Side-chain changes in a nanobody directed at a Hymenobacter DUF3471 domain-containing protein

A tyrosine on one strand of the target, a DUF3471 domain-containing protein from Hymenobacter, is the landmark of this site, with an arginine beside it and a phenylalanine and a hydrophobic loop nearby. The binder is a nanobody. All structures and binding outcomes here are computed predictions, and none is an experimental measurement.

Target sequence: MAAAQQAAPKRPDYSPYLGRYRDAWFGDVTVYQQGTQLWWKAARSPRLVGQLLPYRGNTYVVRWKDRSFNTVDAFTAFALDAQGRAASLKMDTIVPYPTGTSYDFQDLDLQRVE

Starting nanobody: EVQLVESGGGLVQAGGSLRLSCAASGFTYPNPLFTWYRQAPGKEREWVAAIIFFELLYYADSVKGRFTISRDNSKNTVYLQMNSLKPEDTAVYYCNVAEVDDNDNIRRYWGQGTQVTVSS

Co-folded model of the target and the binder:
Amino acid sequence: MAAAQQAAPKRPDYSPYLGRYRDAWFGDVTVYQQGTQLWWKAARSPRLVGQLLPYRGNTYVVRWKDRSFNTVDAFTAFALDAQGRAASLKMDTIVPYPTGTSYDFQDLDLQRVE
Amino acid sequence: EVQLVESGGGLVQAGGSLRLSCAASGFTYPNPLFTWYRQAPGKEREWVAAIIFFELLYYADSVKGRFTISRDNSKNTVYLQMNSLKPEDTAVYYCNVAEVDDNDNIRRYWGQGTQVTVSS
């Protein structure tokens, strides 16, 4: 990103997405930043942690850190409120017919709590 | 209009190799996700391999170490190199592409499929 080199060191502005989101059955998901990377972490499933890779617009792909874990990577689409801050996120596996997966991400209703 | 044409299927002896191709055109949005699927008679369609960002590669456990997905962006073509083929790999293989539009909606498109038959 050429324009980003004119000022401070390049850091993607992930601030709209950062925070904690809650689903009644799945529990809390924290979206947080480490350096230049955006991350996704489930409170109730500690092996479910992954890097959110920019895909397009407010849609990311979460790439699970534990590659031995039998769960397919997923699209993660943030829905912004009128102030441009993410109010919720929706997920769906990157493949439409997942087999053997432990989680049904498309059923999550993750709403910002922080 | 997105169009996907698979080729390279055929009849092969167990232990042999085949290379499938998926020629893709008509994308509106950048960075489409490509996935190979297969469907054997009487079975549900299952994903086999996927590629995103030209370098993130995904494989189903049943094909790891035997199949390799790759992409030639200059030709907009995705390949599936299938080695050490087994009779249980017999299926119609489908190319699927997903793209994300300006409204963050996922759009998915399927090819017509190519038959792979592995004899013992």

Residues are numbered sequentially along each chain, without an antibody numbering scheme. In the starting model, the binder's Asn31, Leu33, Ile52, Phe53 and Val100 surround the target's Tyr55, while framework Tyr37 and Trp47 rest against the target loop carrying Val95 and Pro96. Every change is in the binder, and each variant is made from and compared with the incumbent, the best design so far, which stays in place unless stated otherwise.

The first variant combines Tyr29→Arg, Asn31→Phe and Leu33→Arg in CDR1 and is predicted to diminish binding greatly. Originally, Tyr29 lies against the target's Arg56, Asn31 and Leu33 hydrogen-bond through their backbones to its Tyr55, and Leu33 covers its Phe75 and Ile94. The variant cannot be placed reliably. Positive charge beside an arginine or on a nonpolar patch is plausibly costly, but the changes cannot be separated.

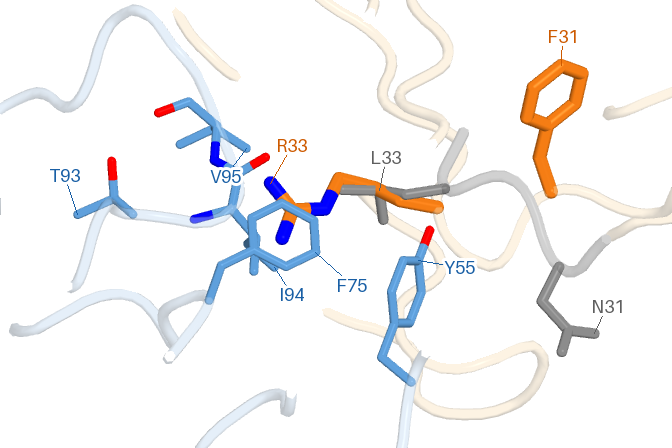
Leu33→Arg and Asn31→Phe, laid onto the earlier pose near the target's Tyr55, Phe75 and Ile94, with old side chains gray, new ones orange and target residues blue. Each close-up shows one of several predicted models, with close polar atoms joined by dashes; a bond that most other predictions lack is treated as absent in the text.

With Leu33→Ala, Ala98→Gly and Val100→Met, predicted binding is much weaker, and again no dependable pose emerges. Alanine shortens the side chain that covered the target's Phe75 and Ile94. In CDR3, glycine removes a methyl group that grazed the target's Tyr55, and methionine replaces a compact valine fitted against its Tyr55 and Thr59. Together they may loosen the hydrophobic center.

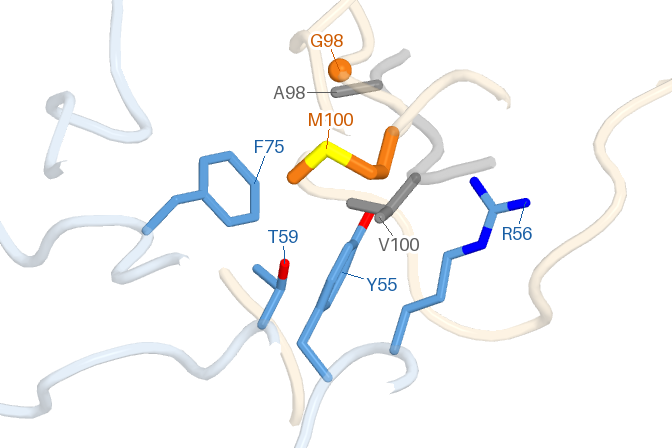
Val100→Met and Ala98→Gly with the target's Tyr55, Arg56, Thr59 and Phe75.

Pairing Phe53→Tyr with Tyr58→Asp in CDR2 has a strongly negative predicted effect and leaves the pose uncertain. Phe53 had rested on the target's Leu53, Pro54 and Tyr55. Tyr58 had hydrogen-bonded to the target's Arg63 and Asp73 and lain against its Ile94. An aspartate lacks that reach and may be repelled by Asp73, although the added hydroxyl at position 53 could also contribute.

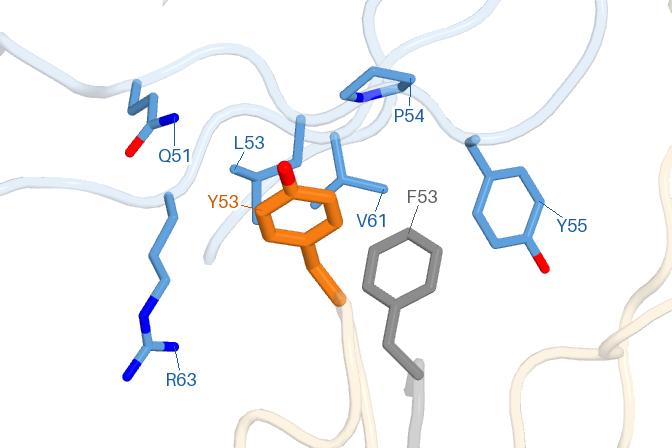
Phe53→Tyr, laid onto the earlier pose beside the target's Leu53, Pro54, Tyr55 and Val61.

Tyr58→Arg alone is predicted to impair binding severely, with no trustworthy placement. Arginine could complement the target's Asp73, but it would also approach its Arg63. Since both charges fare poorly here, the position probably suits a neutral ring that can hydrogen-bond to either residue while covering the target's Ile94.

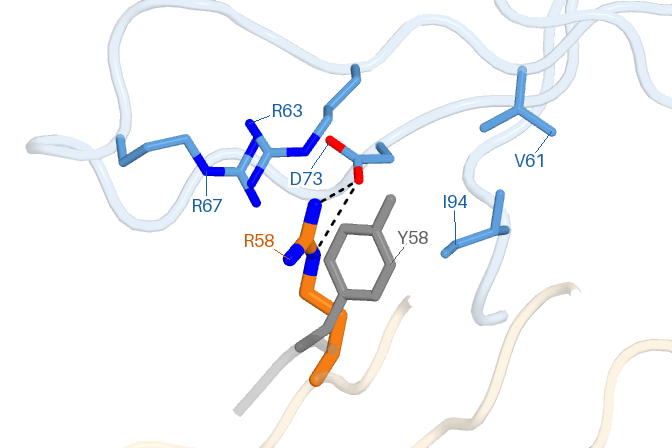
Tyr58→Arg with the target's Arg63, Arg67, Asp73 and Ile94.

Pro32→Gly in CDR1 is predicted to boost binding greatly and becomes the incumbent. Both proline and glycine only brush the target's Tyr55, and the contact differences lie elsewhere. The binder's Tyr29 and Leu33 now settle against Tyr55, and Tyr29 hydrogen-bonds to the target's Arg56, while the Asn31 backbone bond and a salt bridge from Asp102 to Arg56 are lost. Removing proline's backbone restraint probably lets the loop fit around the tyrosine.

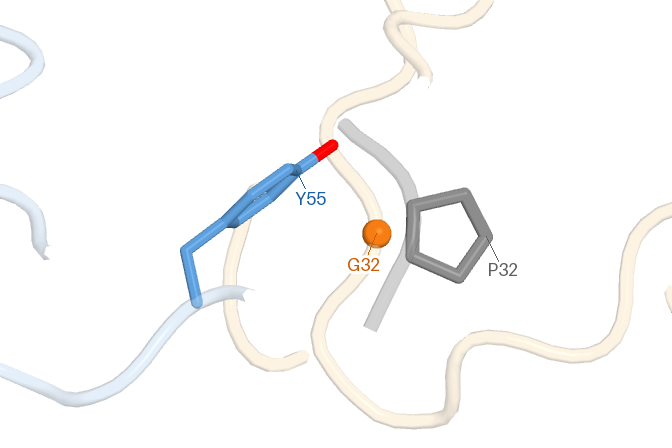
Pro32→Gly near the target's Tyr55, with the old binder laid onto the new pose.

A variant carrying Tyr29→Phe, Asp104→Gly and Arg108→Gly is expected to be a weaker binder. Phe29 still meets the target's Arg56 but loses the hydrogen bond to it and the contact with Tyr55. In CDR3, Gly108 gives up arginine's hydrogen bond to the backbone of the target's Ile94, whereas position 104 is marginal with either residue. The lost polar contacts are plausible causes.

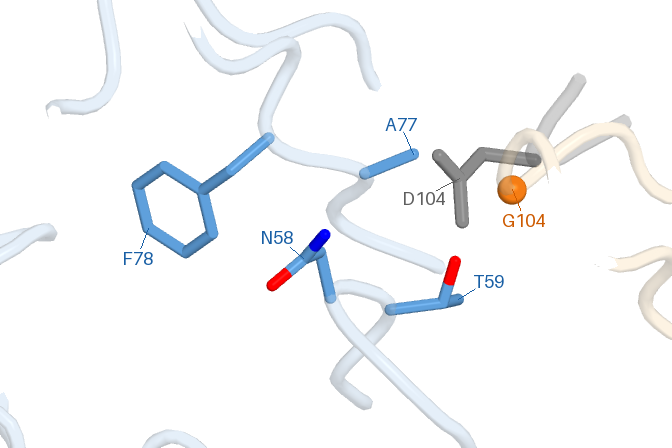
Asp104→Gly with the target's Asn58, Thr59, Ala77 and Phe78.

Asp102→Ser with Asp104→Gly is predicted to improve binding, and both changes pass into the incumbent. Position 102 has no persistent contact before or after, and position 104 still only skims the target's Thr59 and Ala77. The binder's Asn31 gains a hydrogen bond to the target's Tyr55 backbone, while Tyr29 loses its bond to Arg56 and Ile52 leaves Val61. Shedding poorly paired charges may help, but the contacts offer no clear explanation.

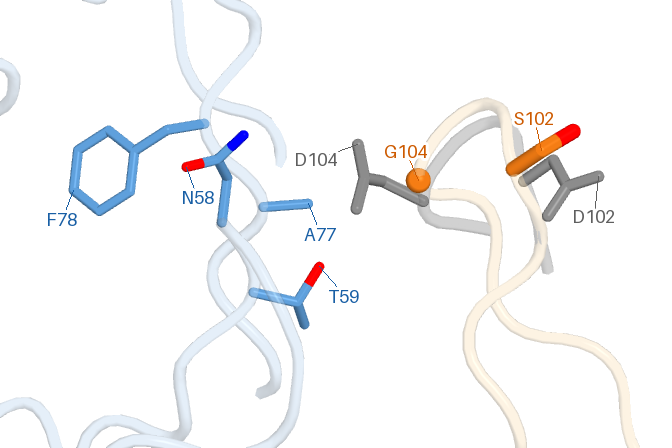
Asp104→Gly and Asp102→Ser with the target's Asn58, Thr59 and Ala77.

For Thr28→Tyr, Asn31→Gln and Phe53→Leu together, predicted binding is weaker. Tyr28 finds no lasting partner. Asn31 had hydrogen-bonded to the backbone of the target's Pro54 and Tyr55, and the longer glutamine keeps neither bond. Leucine retains the target's Leu53, Tyr55 and Val61 but loses its Gln5 and Pro54. A looser hold on this strand may account for the decline.

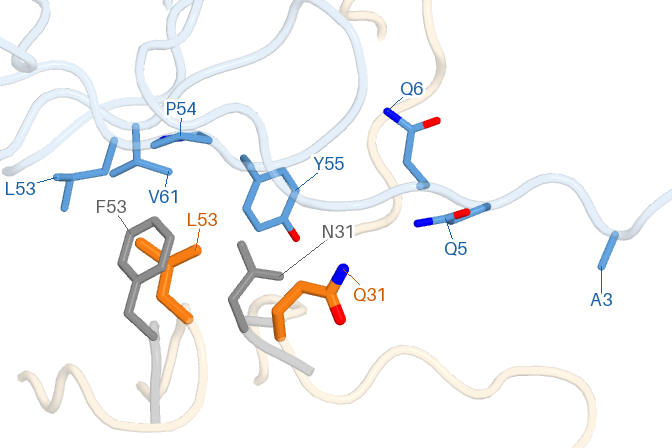
Phe53→Leu and Asn31→Gln with the target's Gln5, Leu53, Pro54, Tyr55 and Val61.

Tyr29→Asp is predicted to diminish binding. The tyrosine ring lay against the target's Tyr55 and Arg56, and aspartate scarcely reaches either. Opposite charge near the arginine appears to be a poor substitute for a broad aromatic surface.

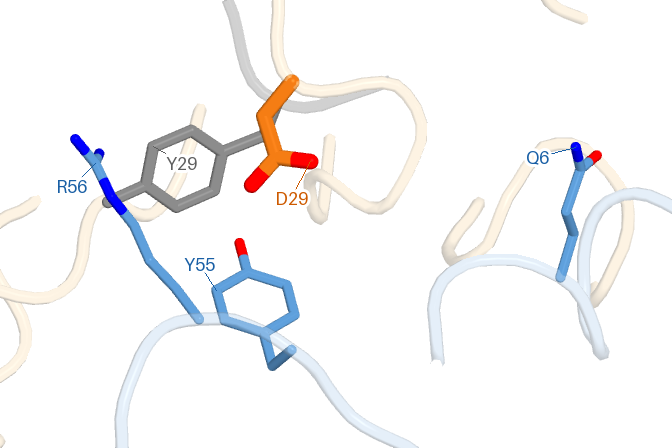
Tyr29→Asp with the target's Gln6, Tyr55 and Arg56.

The predicted effect of Leu33→Met with Thr35→Trp is strongly negative. Met33 keeps contact with the target's Tyr55 but loses the backbone hydrogen bond and leaves its Phe75 and Ile94. Trp35, replacing a threonine that just grazed the target's Val95, reaches Phe75 and hydrogen-bonds to the Ile94 backbone. The pose shifts, and the binder's Trp47, Ile52 and Tyr58 lose contacts, suggesting that the added bulk displaces an existing fit.

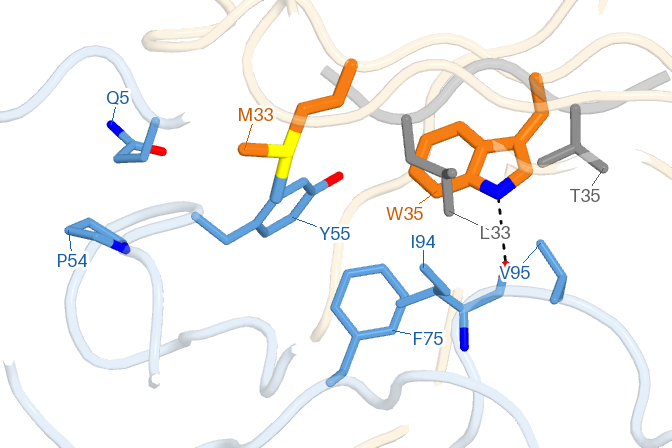
Leu33→Met and Thr35→Trp with the target's Tyr55, Phe75, Ile94 and Val95.

Glu99→Asp in CDR3 is expected to give a weaker binder. The glutamate had no stable partner, and the aspartate forms a salt bridge with the target's Arg56. However, the binder's Asn31 loses its hydrogen bond to the target's Tyr55 backbone, and Ala98 leaves its Phe75. The new ion pair apparently does not repay these losses.

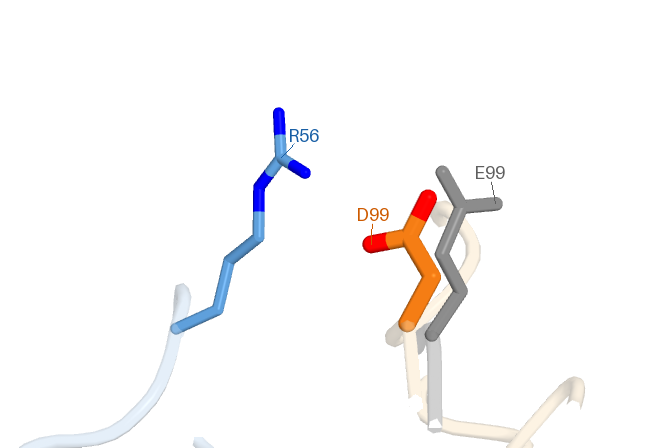
Glu99→Asp with the target's Arg56.

Thr28→Asp combined with Tyr29→Phe is predicted to impair binding markedly. Position 28 remains at the fringe of the target's Arg56, while Phe29 no longer holds its Tyr55 or Arg56. The binder's Asn31 loses its bonds to the target backbone, and Tyr58 its bond to the target's Arg63. Glu99 gains a salt bridge with Arg56, which seemingly cannot offset the loosening of CDR1.

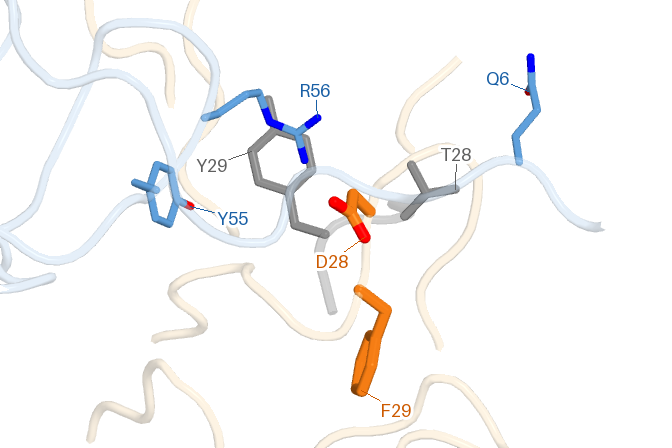
Tyr29→Phe and Thr28→Asp with the target's Gln6, Tyr55 and Arg56.

With Tyr29→Asp and Gly104→Phe, predicted binding is weaker. This time Asp29 hydrogen-bonds to the target's Tyr55 and pairs with its Arg56, and Phe104 spreads over its Phe75, Ala77 and Lys90 to Asp92, far beyond glycine's reach. The pose moves, and the binder's Leu33 loses its hold on Tyr55. Because Tyr29→Asp is unfavorable alone, the contribution of the phenylalanine remains unclear.

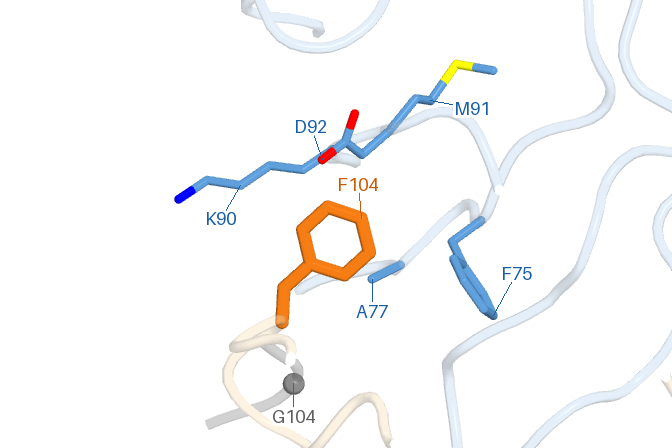
Gly104→Phe with the target's Phe75, Ala77, Lys90, Met91 and Asp92.

Ile106→Arg in CDR3 leaves predicted binding about the same and is not carried forward. Arginine preserves isoleucine's contact with the target's Phe75, adds a salt bridge to its Asp92, and hydrogen-bonds to its backbone from Asp92 to Ile94. As the pose shifts, the binder's Tyr29 and Leu33 lose interactions with the target's Tyr55, so gains and losses may cancel.

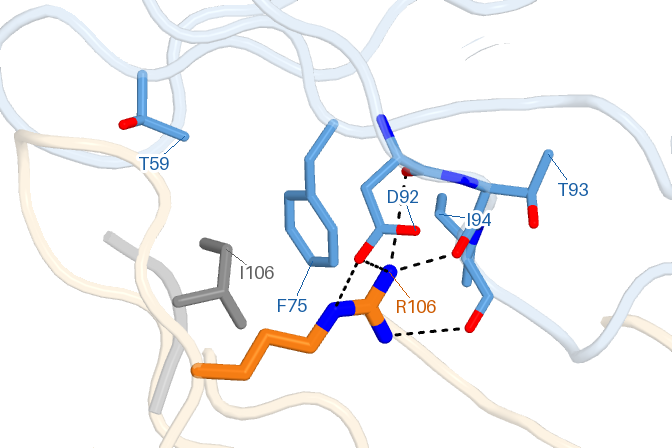
Ile106→Arg with the target's Phe75, Asp92, Thr93 and Ile94.

Asn31→Leu, Leu33→Met and Phe53→Ser together are expected to make a far weaker binder, and its position on the target is unresolved. Leucine cannot supply asparagine's hydrogen bonds to the target's Pro54 and Tyr55 backbone, methionine reshapes the cover over its Phe75 and Ile94, and serine removes the ring beside its Leu53 and Val61. All three residues border Tyr55, so the disruption is probably shared.

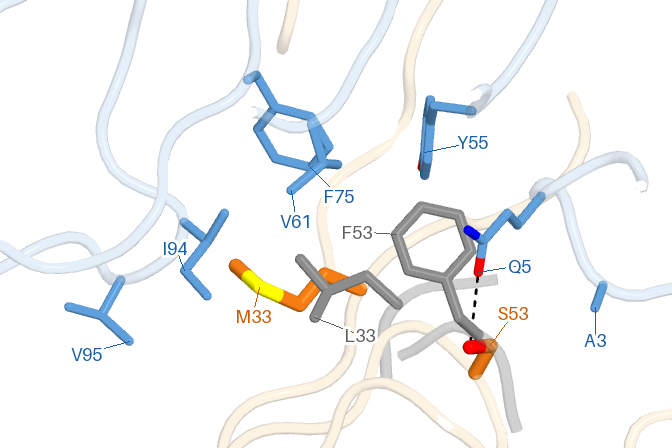
Leu33→Met and Phe53→Ser with the target's Tyr55, Val61, Phe75 and Ile94.

On its own, Phe53→Leu is predicted to diminish binding. The smaller side chain again keeps the target's Leu53, Tyr55 and Val61 and gives up its Gln5 and Pro54. The binder shifts, bringing Ile52 and Val100 onto the target's Phe75 but rearranging the hydrogen bonds of Asn31 and breaking that of Leu33. In this background the ring seems to fill the space better.

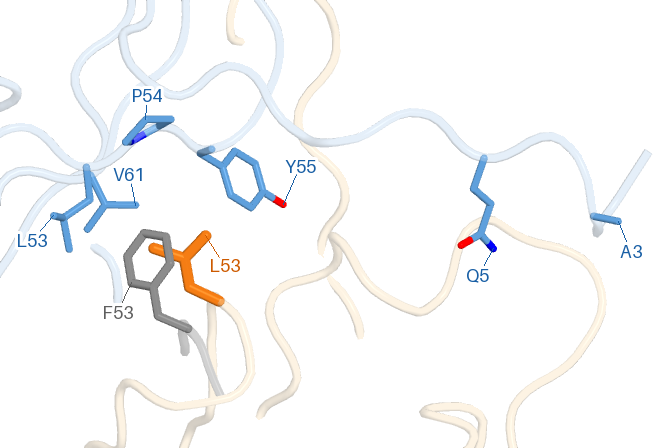
Phe53→Leu with the target's Gln5, Leu53, Pro54, Tyr55 and Val61.

Val100→Tyr has a large negative predicted effect. Valine fits against the target's Tyr55, Arg56 and Thr59, whereas tyrosine meets Tyr55 and Phe75. The pose changes, separating the binder's Leu33 from the target's Tyr55 and its Tyr37 from the target's Pro96. The ring is probably too large for this position.

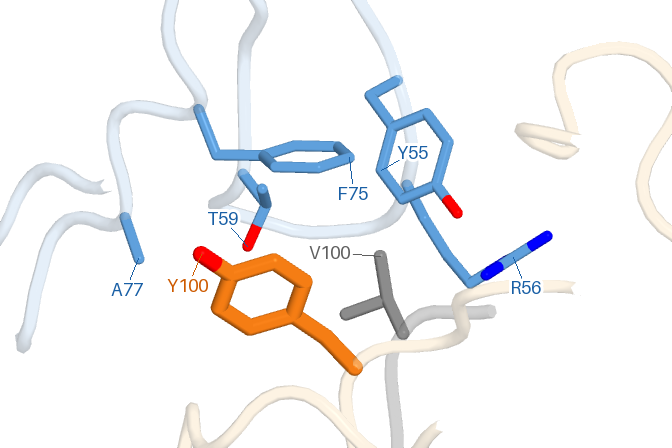
Val100→Tyr with the target's Tyr55, Arg56, Thr59 and Phe75.

Phe53→Leu, Asn103→Tyr and Ile106→Arg together are predicted to improve binding, and this variant becomes the incumbent. Leucine keeps its smaller footprint, and Arg106 again engages the target's Phe75, Asp92 and the backbone of Thr93 and Ile94. Tyr103 lightly touches the target's Thr59 and Ala77, where asparagine had no regular contact. In the shifted pose, the binder's Ile52 gains the target's Phe75 and Tyr58 its Asn70, while Leu33 leaves its Tyr55. Separately, Phe53→Leu was unfavorable and Ile106→Arg neutral, so the gain may come from Tyr103 or from the combination, and the contacts do not settle which.

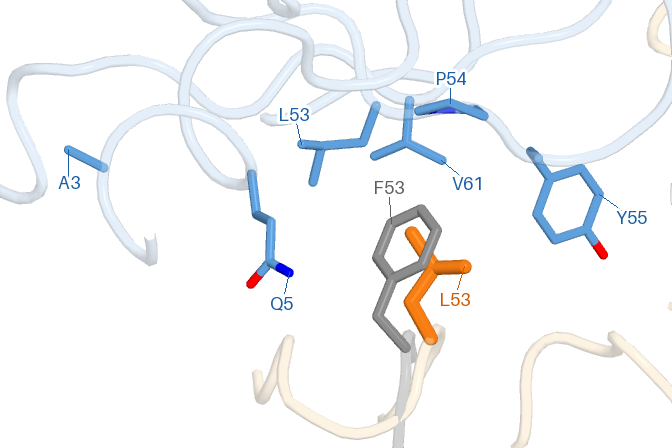
Phe53→Leu with the target's Leu53, Pro54, Tyr55 and Val61.

This design is the best overall. It carries Pro32→Gly, Phe53→Leu, Asp102→Ser, Asn103→Tyr, Asp104→Gly and Ile106→Arg, has a confidently modelled interface, and is expected to be a much stronger binder than the starting nanobody.

Final nanobody: EVQLVESGGGLVQAGGSLRLSCAASGFTYPNGLFTWYRQAPGKEREWVAAIILFELLYYADSVKGRFTISRDNSKNTVYLQMNSLKPEDTAVYYCNVAEVDSYGNRRRYWGQGTQVTVSS

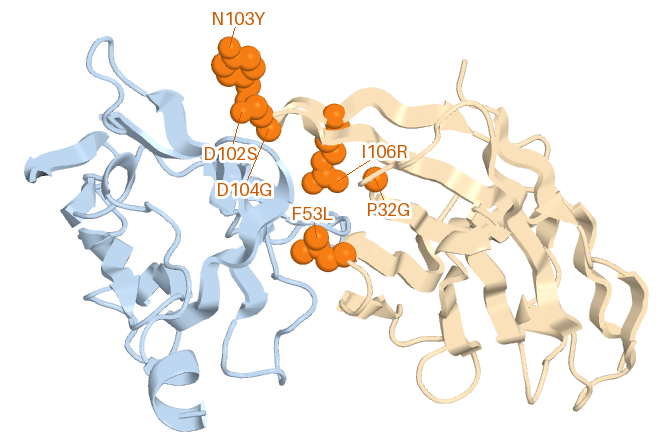
The final complex, with the target pale blue, the binder pale orange and side chains that differ from the start shown as orange spheres.

The predictions favor a binder that encloses the target's Tyr55 and Phe75 with closely fitted nonpolar side chains: Leu33, Ile52, a compact Val100, and phenylalanine at 53 or, alongside Tyr103 and Arg106, leucine. In CDR1 they favor flexible glycine at 32, asparagine at 31, and tyrosine at 29, although its contacts are not prominent in the final model. The binder's Trp47 and a neutral, hydrogen-bonding Tyr58 cover the target's Ile94 to Pro96 loop between them, with Tyr58 also bonding to the target's Asp73. In CDR3, the favored design has small uncharged residues at 102 and 104, backbone hydrogen bonds to the target's Thr59, and Arg106 reaching the target's Asp92, though that pairing brings no predicted gain alone. The predictions disfavor charge at binder positions 29 and 58, a large ring at 100, combinations that replace Leu33, and new salt bridges to the target's Arg56 that come at the expense of the fit around Tyr55.